Scientist: The target is the endolytic peptidoglycan transglycosylase RlpA from Nitrobacteraceae, possibly just one domain of it.

Target sequence: MRAAITRLSLVAAMLACEAAEAKPARKPLTSGYGVVSYYSHGNRVASGRRFDPHGMTAAHRWLPFGSRVRITRGRHSIVVIINDRGPFVRGRLFDLSLGAARAIGITTSGVANIHYEVLR

Starting binder: DEDEEEINELKTAMGKIQEKIEEELPEGNEKIDKIFEEFDKESKKAKNAKELRKIFEKYIRKLAAQ

Predicted complex (target, then binder):
């Protein structure tokens, strides 16, 4: 069983390497508009830490963990730290922690169009 | 920690696979999109790498069947 699981994980890693080889990395994401939602439940984030719904964090498909992103919606502006992967939903750019979602006022709507800026 | 590393690898791999598919199918595919949406929901419930690996394998098989 452990050998079979290890081999399947190796195959998954090979597919990931192949996907990365297909094209150069996308241009650095600097700023733009996108759709966000939020999540309040989870056990672990992709960085390996336990999910903290009260933190100021977000998920993104490929931004480096630790990236700081300013999210602006109307008069509200927050900074989140990327610590998770996803969302794996077409058309959705970030999934915010509950704390971040509360700070920019999207907990009722569930989703929102926002302006983002990747910070240094 | 081996558990933390595997969780990171599995989620990153799925994200890279999705990105490649979107490059090759820019108009999208409803069945493929739903498979990724289900992975998104289930992966958030995984408590450790062992659970996430099972979820990852399940959805890789579903994608391969498309």
């Amino acid at each position: 069983m452990r050998a079979a699981i290890t081999r399947l994980s190796l195959v998954a890693a090979m597919l990931a390497c192949e996907a990365a080889e297909a094209k150069p990395a996308r241009k650095p994401l600097t700023s733009g508009y996108g759709v966000v939602s939020y999540y309040s439940h989870g056990n672990r984030v992709a960085s390996g830490r336990r999910f903290d719904p009260h933190g100021m964090t977000a998920a993104h498909r490929w931004l480096p963990f630790g990236s700081r992103v300013r999210i602006t919606r109307g008069r509200h502006s927050i900074v989140v730290i990327i610590n998770d992967r996803g969302p794996f939903v077409r058309g959705r750019l970030f999934d915010l922690s509950l704390g971040a979602a509360r700070a920019i006022g999207i907990t009722t709507s569930g989703v929102a169009n926002i302006h983002y800026e990747v910070l240094r | 920690d081996e558990d933390e590393e595997e969780i990171n690898e599995l989620k990153t791999a799925m994200g890279k696979i999705q990105e490649k598919i979107e490059e090759e199918l820019p108009e999208g595919n409803e069945k493929i999109d739903k498979i990724f949406e289900e992975f998104d929901k289930e992966s958030k419930k995984a408590k450790n790498a062992k659970e996430l690996r099972k979820i990852f394998e399940k959805y890789i098989r579903k994608l391969a069947a498309q």

Colleague: All structures and outcomes here are computed, not measured.

Scientist: The binder's K16, in helix 1, has no consistent contact with the target. What does K16R do?

Colleague: Predicted binding is essentially unchanged. Arginine keeps the charge and only grazes the target's W62, while the binder's N8 loses touch with the target's F65. The starting design remains the running best.

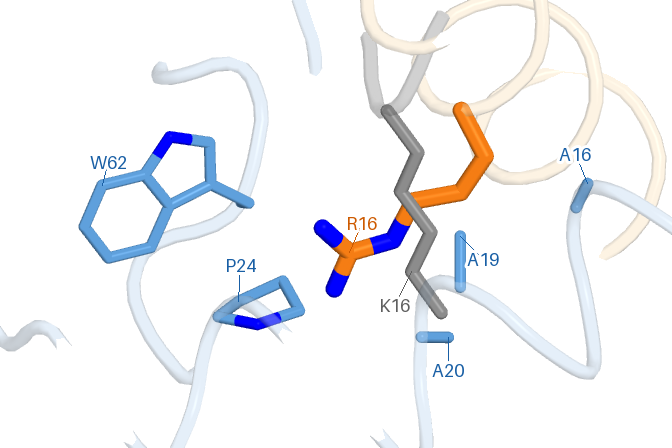
K16R near the target's P24 and W62, with the old side chain gray, the new one orange and target residues blue. Only one of the repeated predictions is pictured each time, with dashes for its possible hydrogen bonds; the text goes by what most predictions agree on, which may be fewer bonds.

Scientist: F36, in the binder's helix 2, rests against the target's F88. Does F36I enhance binding?

Colleague: Yes, the prediction improves, making this mutant the running best. Isoleucine still meets F88. The binder's K11, L25 and D40 gain contacts with the target's F88, R90 backbone and V89, respectively, though T12 loses a hydrogen bond to the target's R85 and Q18 stops leaning on F88. A smaller hydrophobic side chain may let that target loop settle closer.

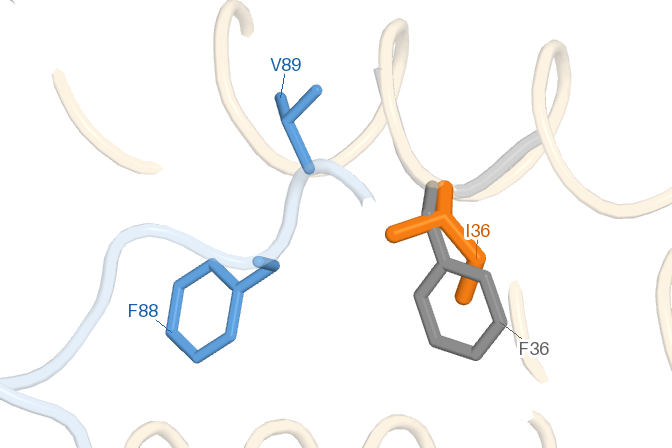
F36I beside the target's F88 and V89, with the old binder laid onto the new pose.

Scientist: D40, also in helix 2, touches the target's F88 and V89, hydrogen-bonds to the F88 backbone and sits near the target's like-charged D95. D40I: good idea or bad?

Colleague: Bad idea: predicted binding drops sharply, and the binder can't be placed reliably. Isoleucine removes the repulsion but cannot make that hydrogen bond, and its branched bulk may crowd the loop. D40 stays.

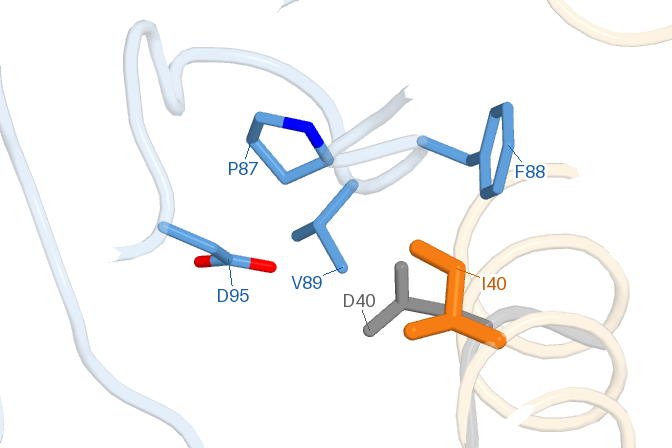
D40I near the target's F88, V89 and D95, with the mutant laid onto the earlier design's pose.

Scientist: In helix 1, E19 forms a salt bridge with the target's R26 and a hydrogen bond with its W62. The binder's I32, in helix 2, has no regular partner. What do E19Y and I32L do together?

Colleague: They severely impair predicted binding, leaving no trustworthy pose, so neither is kept. Losing an acid beside a target arginine could explain it, but leucine might also disturb the binder's core, and their effects can't be separated.

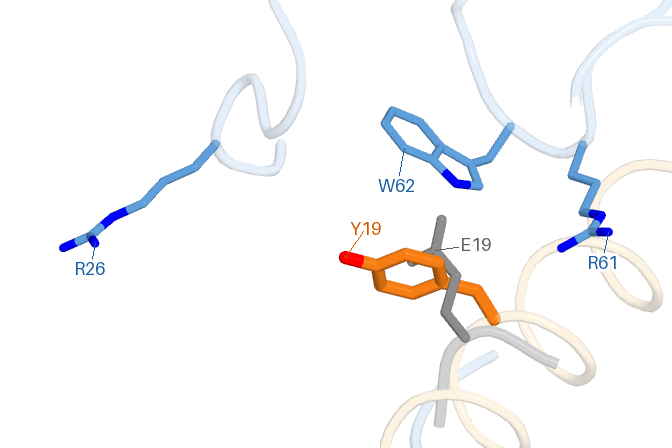
E19Y with the target's R26, R61 and W62.

Scientist: In the running best, K16 lies against the target's P24. Does K16R enhance binding here?

Colleague: No, modelled binding is about the same. Arginine merely brushes the target's K23 and P24, apparently offering nothing over lysine, which stays.

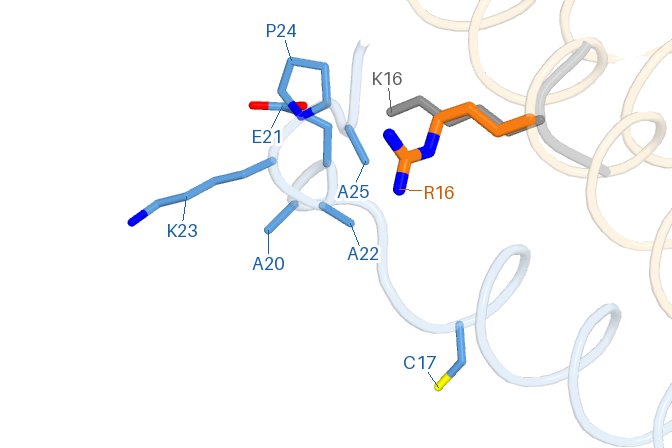
K16R near the target's K23 and P24.

Scientist: In helix 1, E4 touches the target's G48 and M14 touches its F88. Are E4L and M14Y a good idea together?

Colleague: No, the prediction is far worse, with no dependable binding position, and both are dropped. A rigid tyrosine may fit beside F88 less well than flexible methionine, but this pair can't establish which change is responsible.

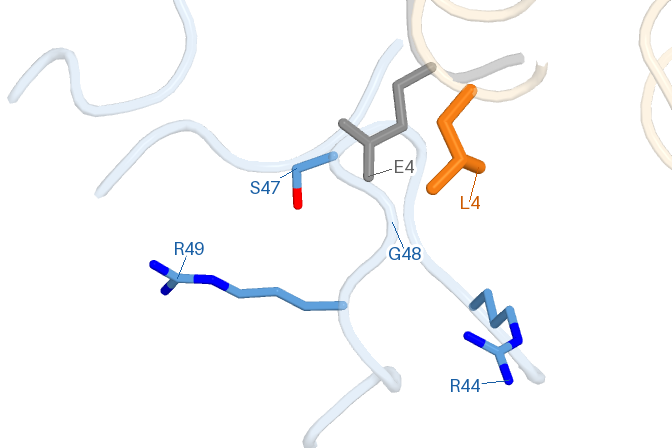
E4L near the target's R44, S47, G48 and R49.

Scientist: I7, in helix 1, sits against the target's R44 and A46. Explain what I7Y does.

Colleague: It leaves expected binding about level. Tyrosine keeps both contacts and adds a hydrogen bond to the R44 backbone, perhaps worth little because water could serve as the partner instead. The change isn't carried forward.

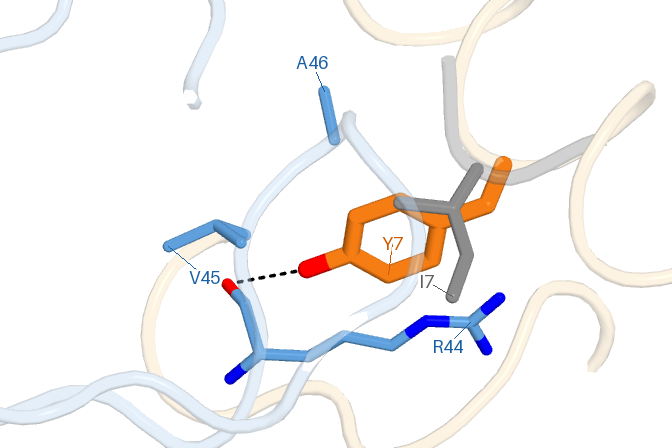
I7Y beside the target's R44, V45 and A46.

Scientist: Next along that helix, N8 contacts the target's F65. Does N8D enhance binding?

Colleague: Yes, predicted binding strengthens, and this becomes the running best. Aspartate retains the F65 contact and forms a salt bridge with the target's R85. It has nearly the shape of asparagine, so the added charge is the likely reason.

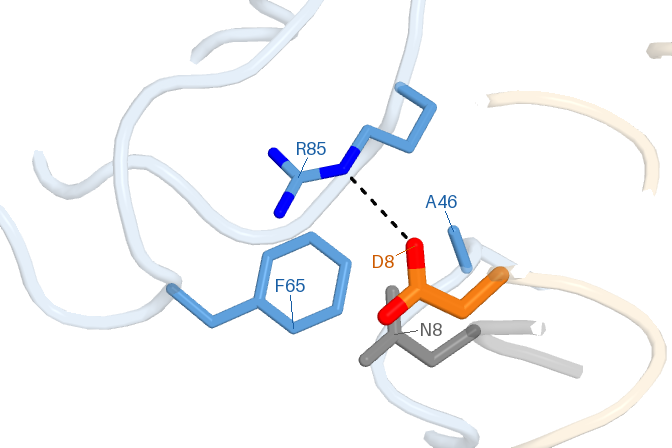
N8D with the target's A46, F65 and R85.

Scientist: D40 still lies against the target's F88 and V89, bonded to the F88 backbone and close to D95. What about D40G, good or bad?

Colleague: Good: computed affinity rises, and the change joins the running best. Glycine only skims F88, and the binder repositions. Its T12 and K16 now meet the target's W62, and Q18 hydrogen-bonds to the target's R61. In exchange, it loses salt bridges from D3 to the target's R44 and from K11 to its D84, plus I7's contact with its A46.

Both glycine and isoleucine give up the charge and the side-chain hydrogen bond, so those losses can't explain their opposite results. More likely, the loop needs room here.

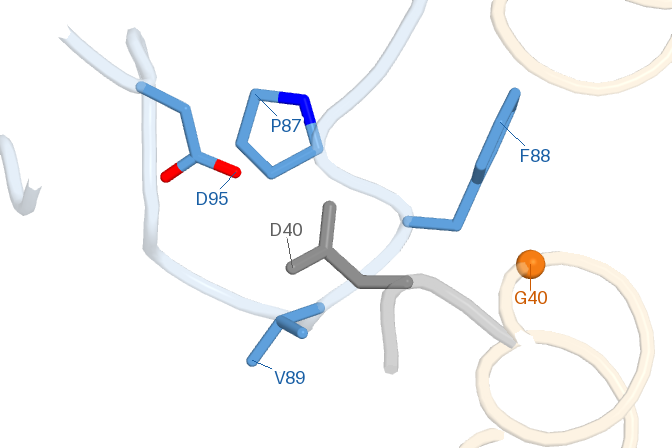
D40G near the target's P87, F88, V89 and D95.

Scientist: E19 now leans on the target's W62 and hydrogen-bonds to it. What does E19D do?

Colleague: It enhances predicted binding and is carried into the running best. Aspartate keeps the hydrogen bond and gains a salt bridge with the target's R61. The binder's E22 gives up its own bridge to R61, and Q18 switches its hydrogen bond from R61 to the target's V89 backbone. The shorter acid seems better placed to engage R61 and W62 together.

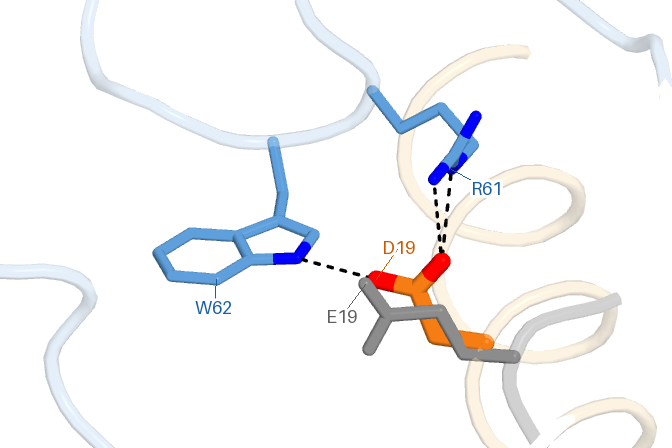
E19D with the target's R61 and W62.

Scientist: With K16 now against the target's W62, does K16R enhance binding?

Colleague: No, the prediction hardly moves. Arginine touches W62 and the target's E21, without a salt bridge. Either long, positive side chain seems adequate, and lysine remains.

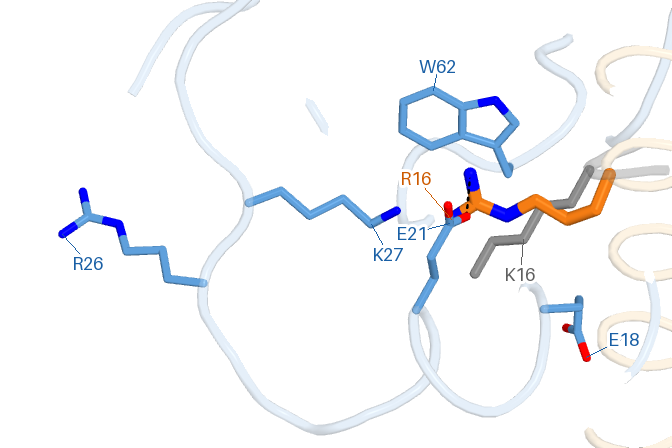
K16R near the target's E21 and W62.

Scientist: L25, in the loop after the binder's helix 1, hydrogen-bonds through its backbone to the target's R90. Is L25N a good idea?

Colleague: Neither good nor bad; modelled binding holds steady, so L25 stays. The bond survives, as one would expect when it comes from the backbone. The binder's I17, I60 and A64 pick up the target's L15, V11 and R7, while E22 loses a hydrogen bond to the target's G91 backbone, with no evident net benefit.

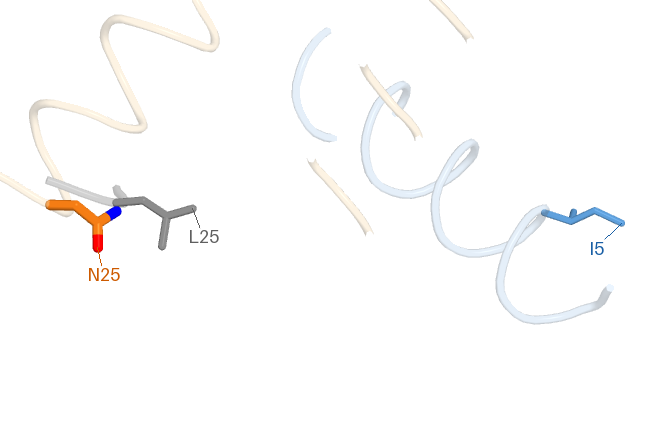
L25N with the target's I5.

Scientist: K20, in helix 1, has no lasting target contact. Explain the effect of K20Q.

Colleague: Predicted binding stays much as it was. Glutamine finds no steady partner either, suggesting the charge matters little here. The running best is unchanged.

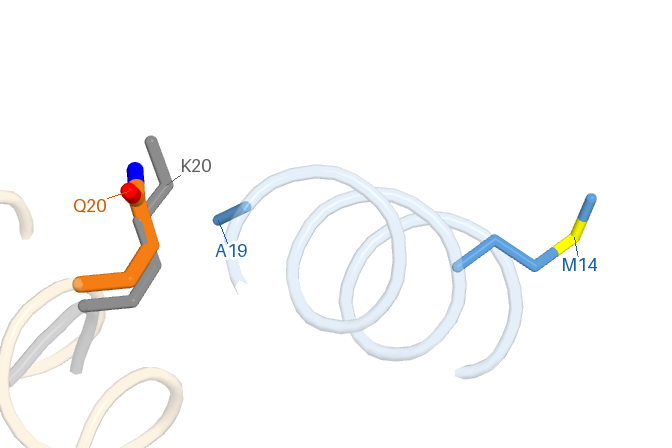
K20Q near the target's M14 and A19.

Scientist: D33, in helix 2, lies against the target's R90. Does D33N enhance binding?

Colleague: No, it is predicted to bind about equally, and isn't kept. Asparagine holds the contact as the binder shifts and its I17 meets the target's L15. D33 formed a salt bridge with R90 in the starting design but doesn't in the running best, which may be why its charge is dispensable.

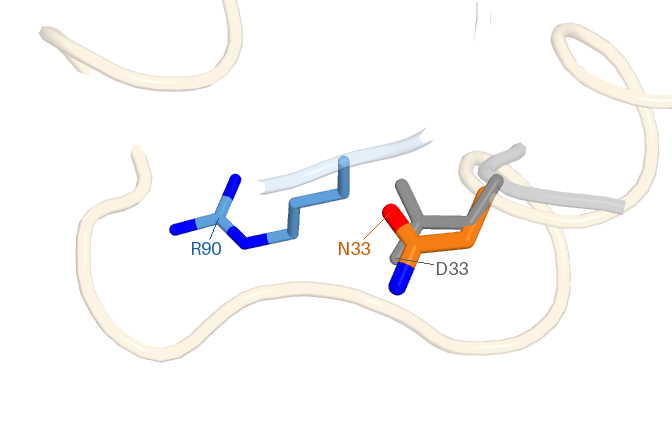
D33N beside the target's R90.

Scientist: D3, at the start of helix 1, no longer has a regular target partner. D3E: good or bad?

Colleague: Neither, as computed binding is about level. The binder moves, again bringing I17 to the target's L15, but the longer acid still finds nothing to hold consistently. D3 stays.

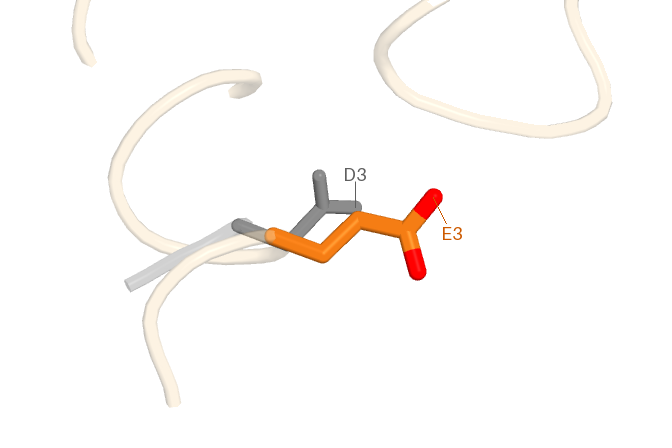
D3E, with no target residue close enough to be drawn.

Scientist: In helix 1, E4 touches the target's G48, and I21 just grazes its L10. What do E4L and I21M do together?

Colleague: They improve predicted binding, and both enter the running best. The binder shifts, with leucine against G48 and methionine lightly touching the target's R90. Leucine may suit the uncharged surface at G48, but the contacts don't clearly explain the gain, and neither change can claim it alone. Leucine's acceptance here casts suspicion on M14Y in the earlier pair, although the surrounding design differed.

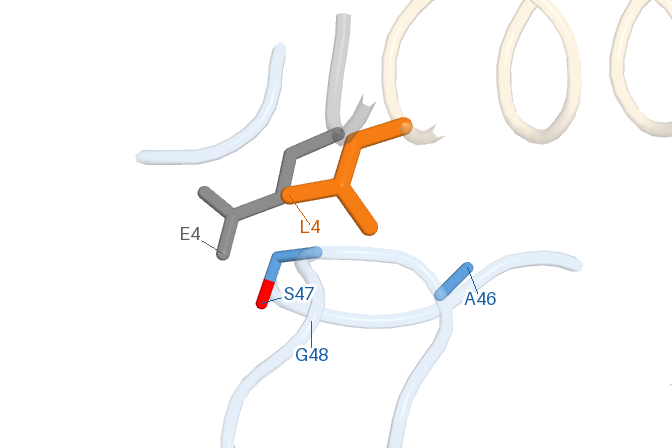
E4L near the target's A46, S47 and G48.

Scientist: E27, in the binder's loop, has a glancing contact with the target's R90. Does E27M enhance binding?

Colleague: No, expected binding is roughly unaltered. The binder's position changes and methionine has no steady contact, so that light touch probably contributed little. E27 stays.

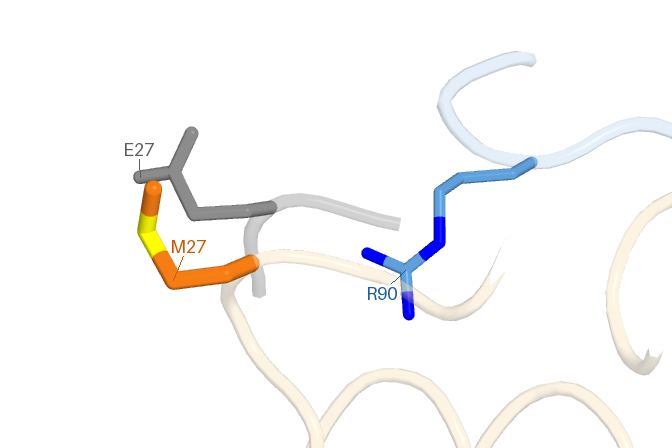
E27M near the target's R90.

Scientist: Which design is best overall?

Colleague: The one carrying E4L, N8D, E19D, I21M, F36I and D40G. It is predicted to bind far better than the starting design, with a confidently modelled interface.

Final binder: DEDLEEIDELKTAMGKIQDKMEEELPEGNEKIDKIIEEFGKESKKAKNAKELRKIFEKYIRKLAAQ

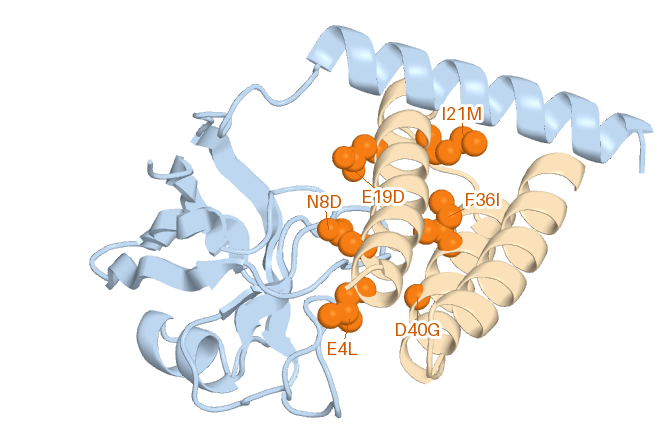
The whole final complex, with the target pale blue, the binder pale orange and side chains that differ from the start as orange spheres.

Scientist: So what does this target want from a binder?

Colleague: The predictions favor a hydrophobic cradle for the target's F88, built from the binder's M14, I36 and F39, with isoleucine preferred to phenylalanine at 36 and glycine leaving room at 40. They also favor short acids facing target arginines: D8 pairs with R85, and D19 pairs with R61 while hydrogen-bonding to W62.

Around these, the binder's polar T12 and Q18 hydrogen-bond to the target's R85 and V89 backbone, and the backbone of the binder's L25 and P26 holds the target's R90. Leucine fits at binder position 4 and methionine at 21, though they helped only as a pair.

The predictions argue against branched bulk at 40 and, less certainly because they came with other changes, tyrosine at 14 or 19. The substitutions tried at 3, 7, 16, 20, 25, 27 and 33 make little predicted difference, even when they add contacts.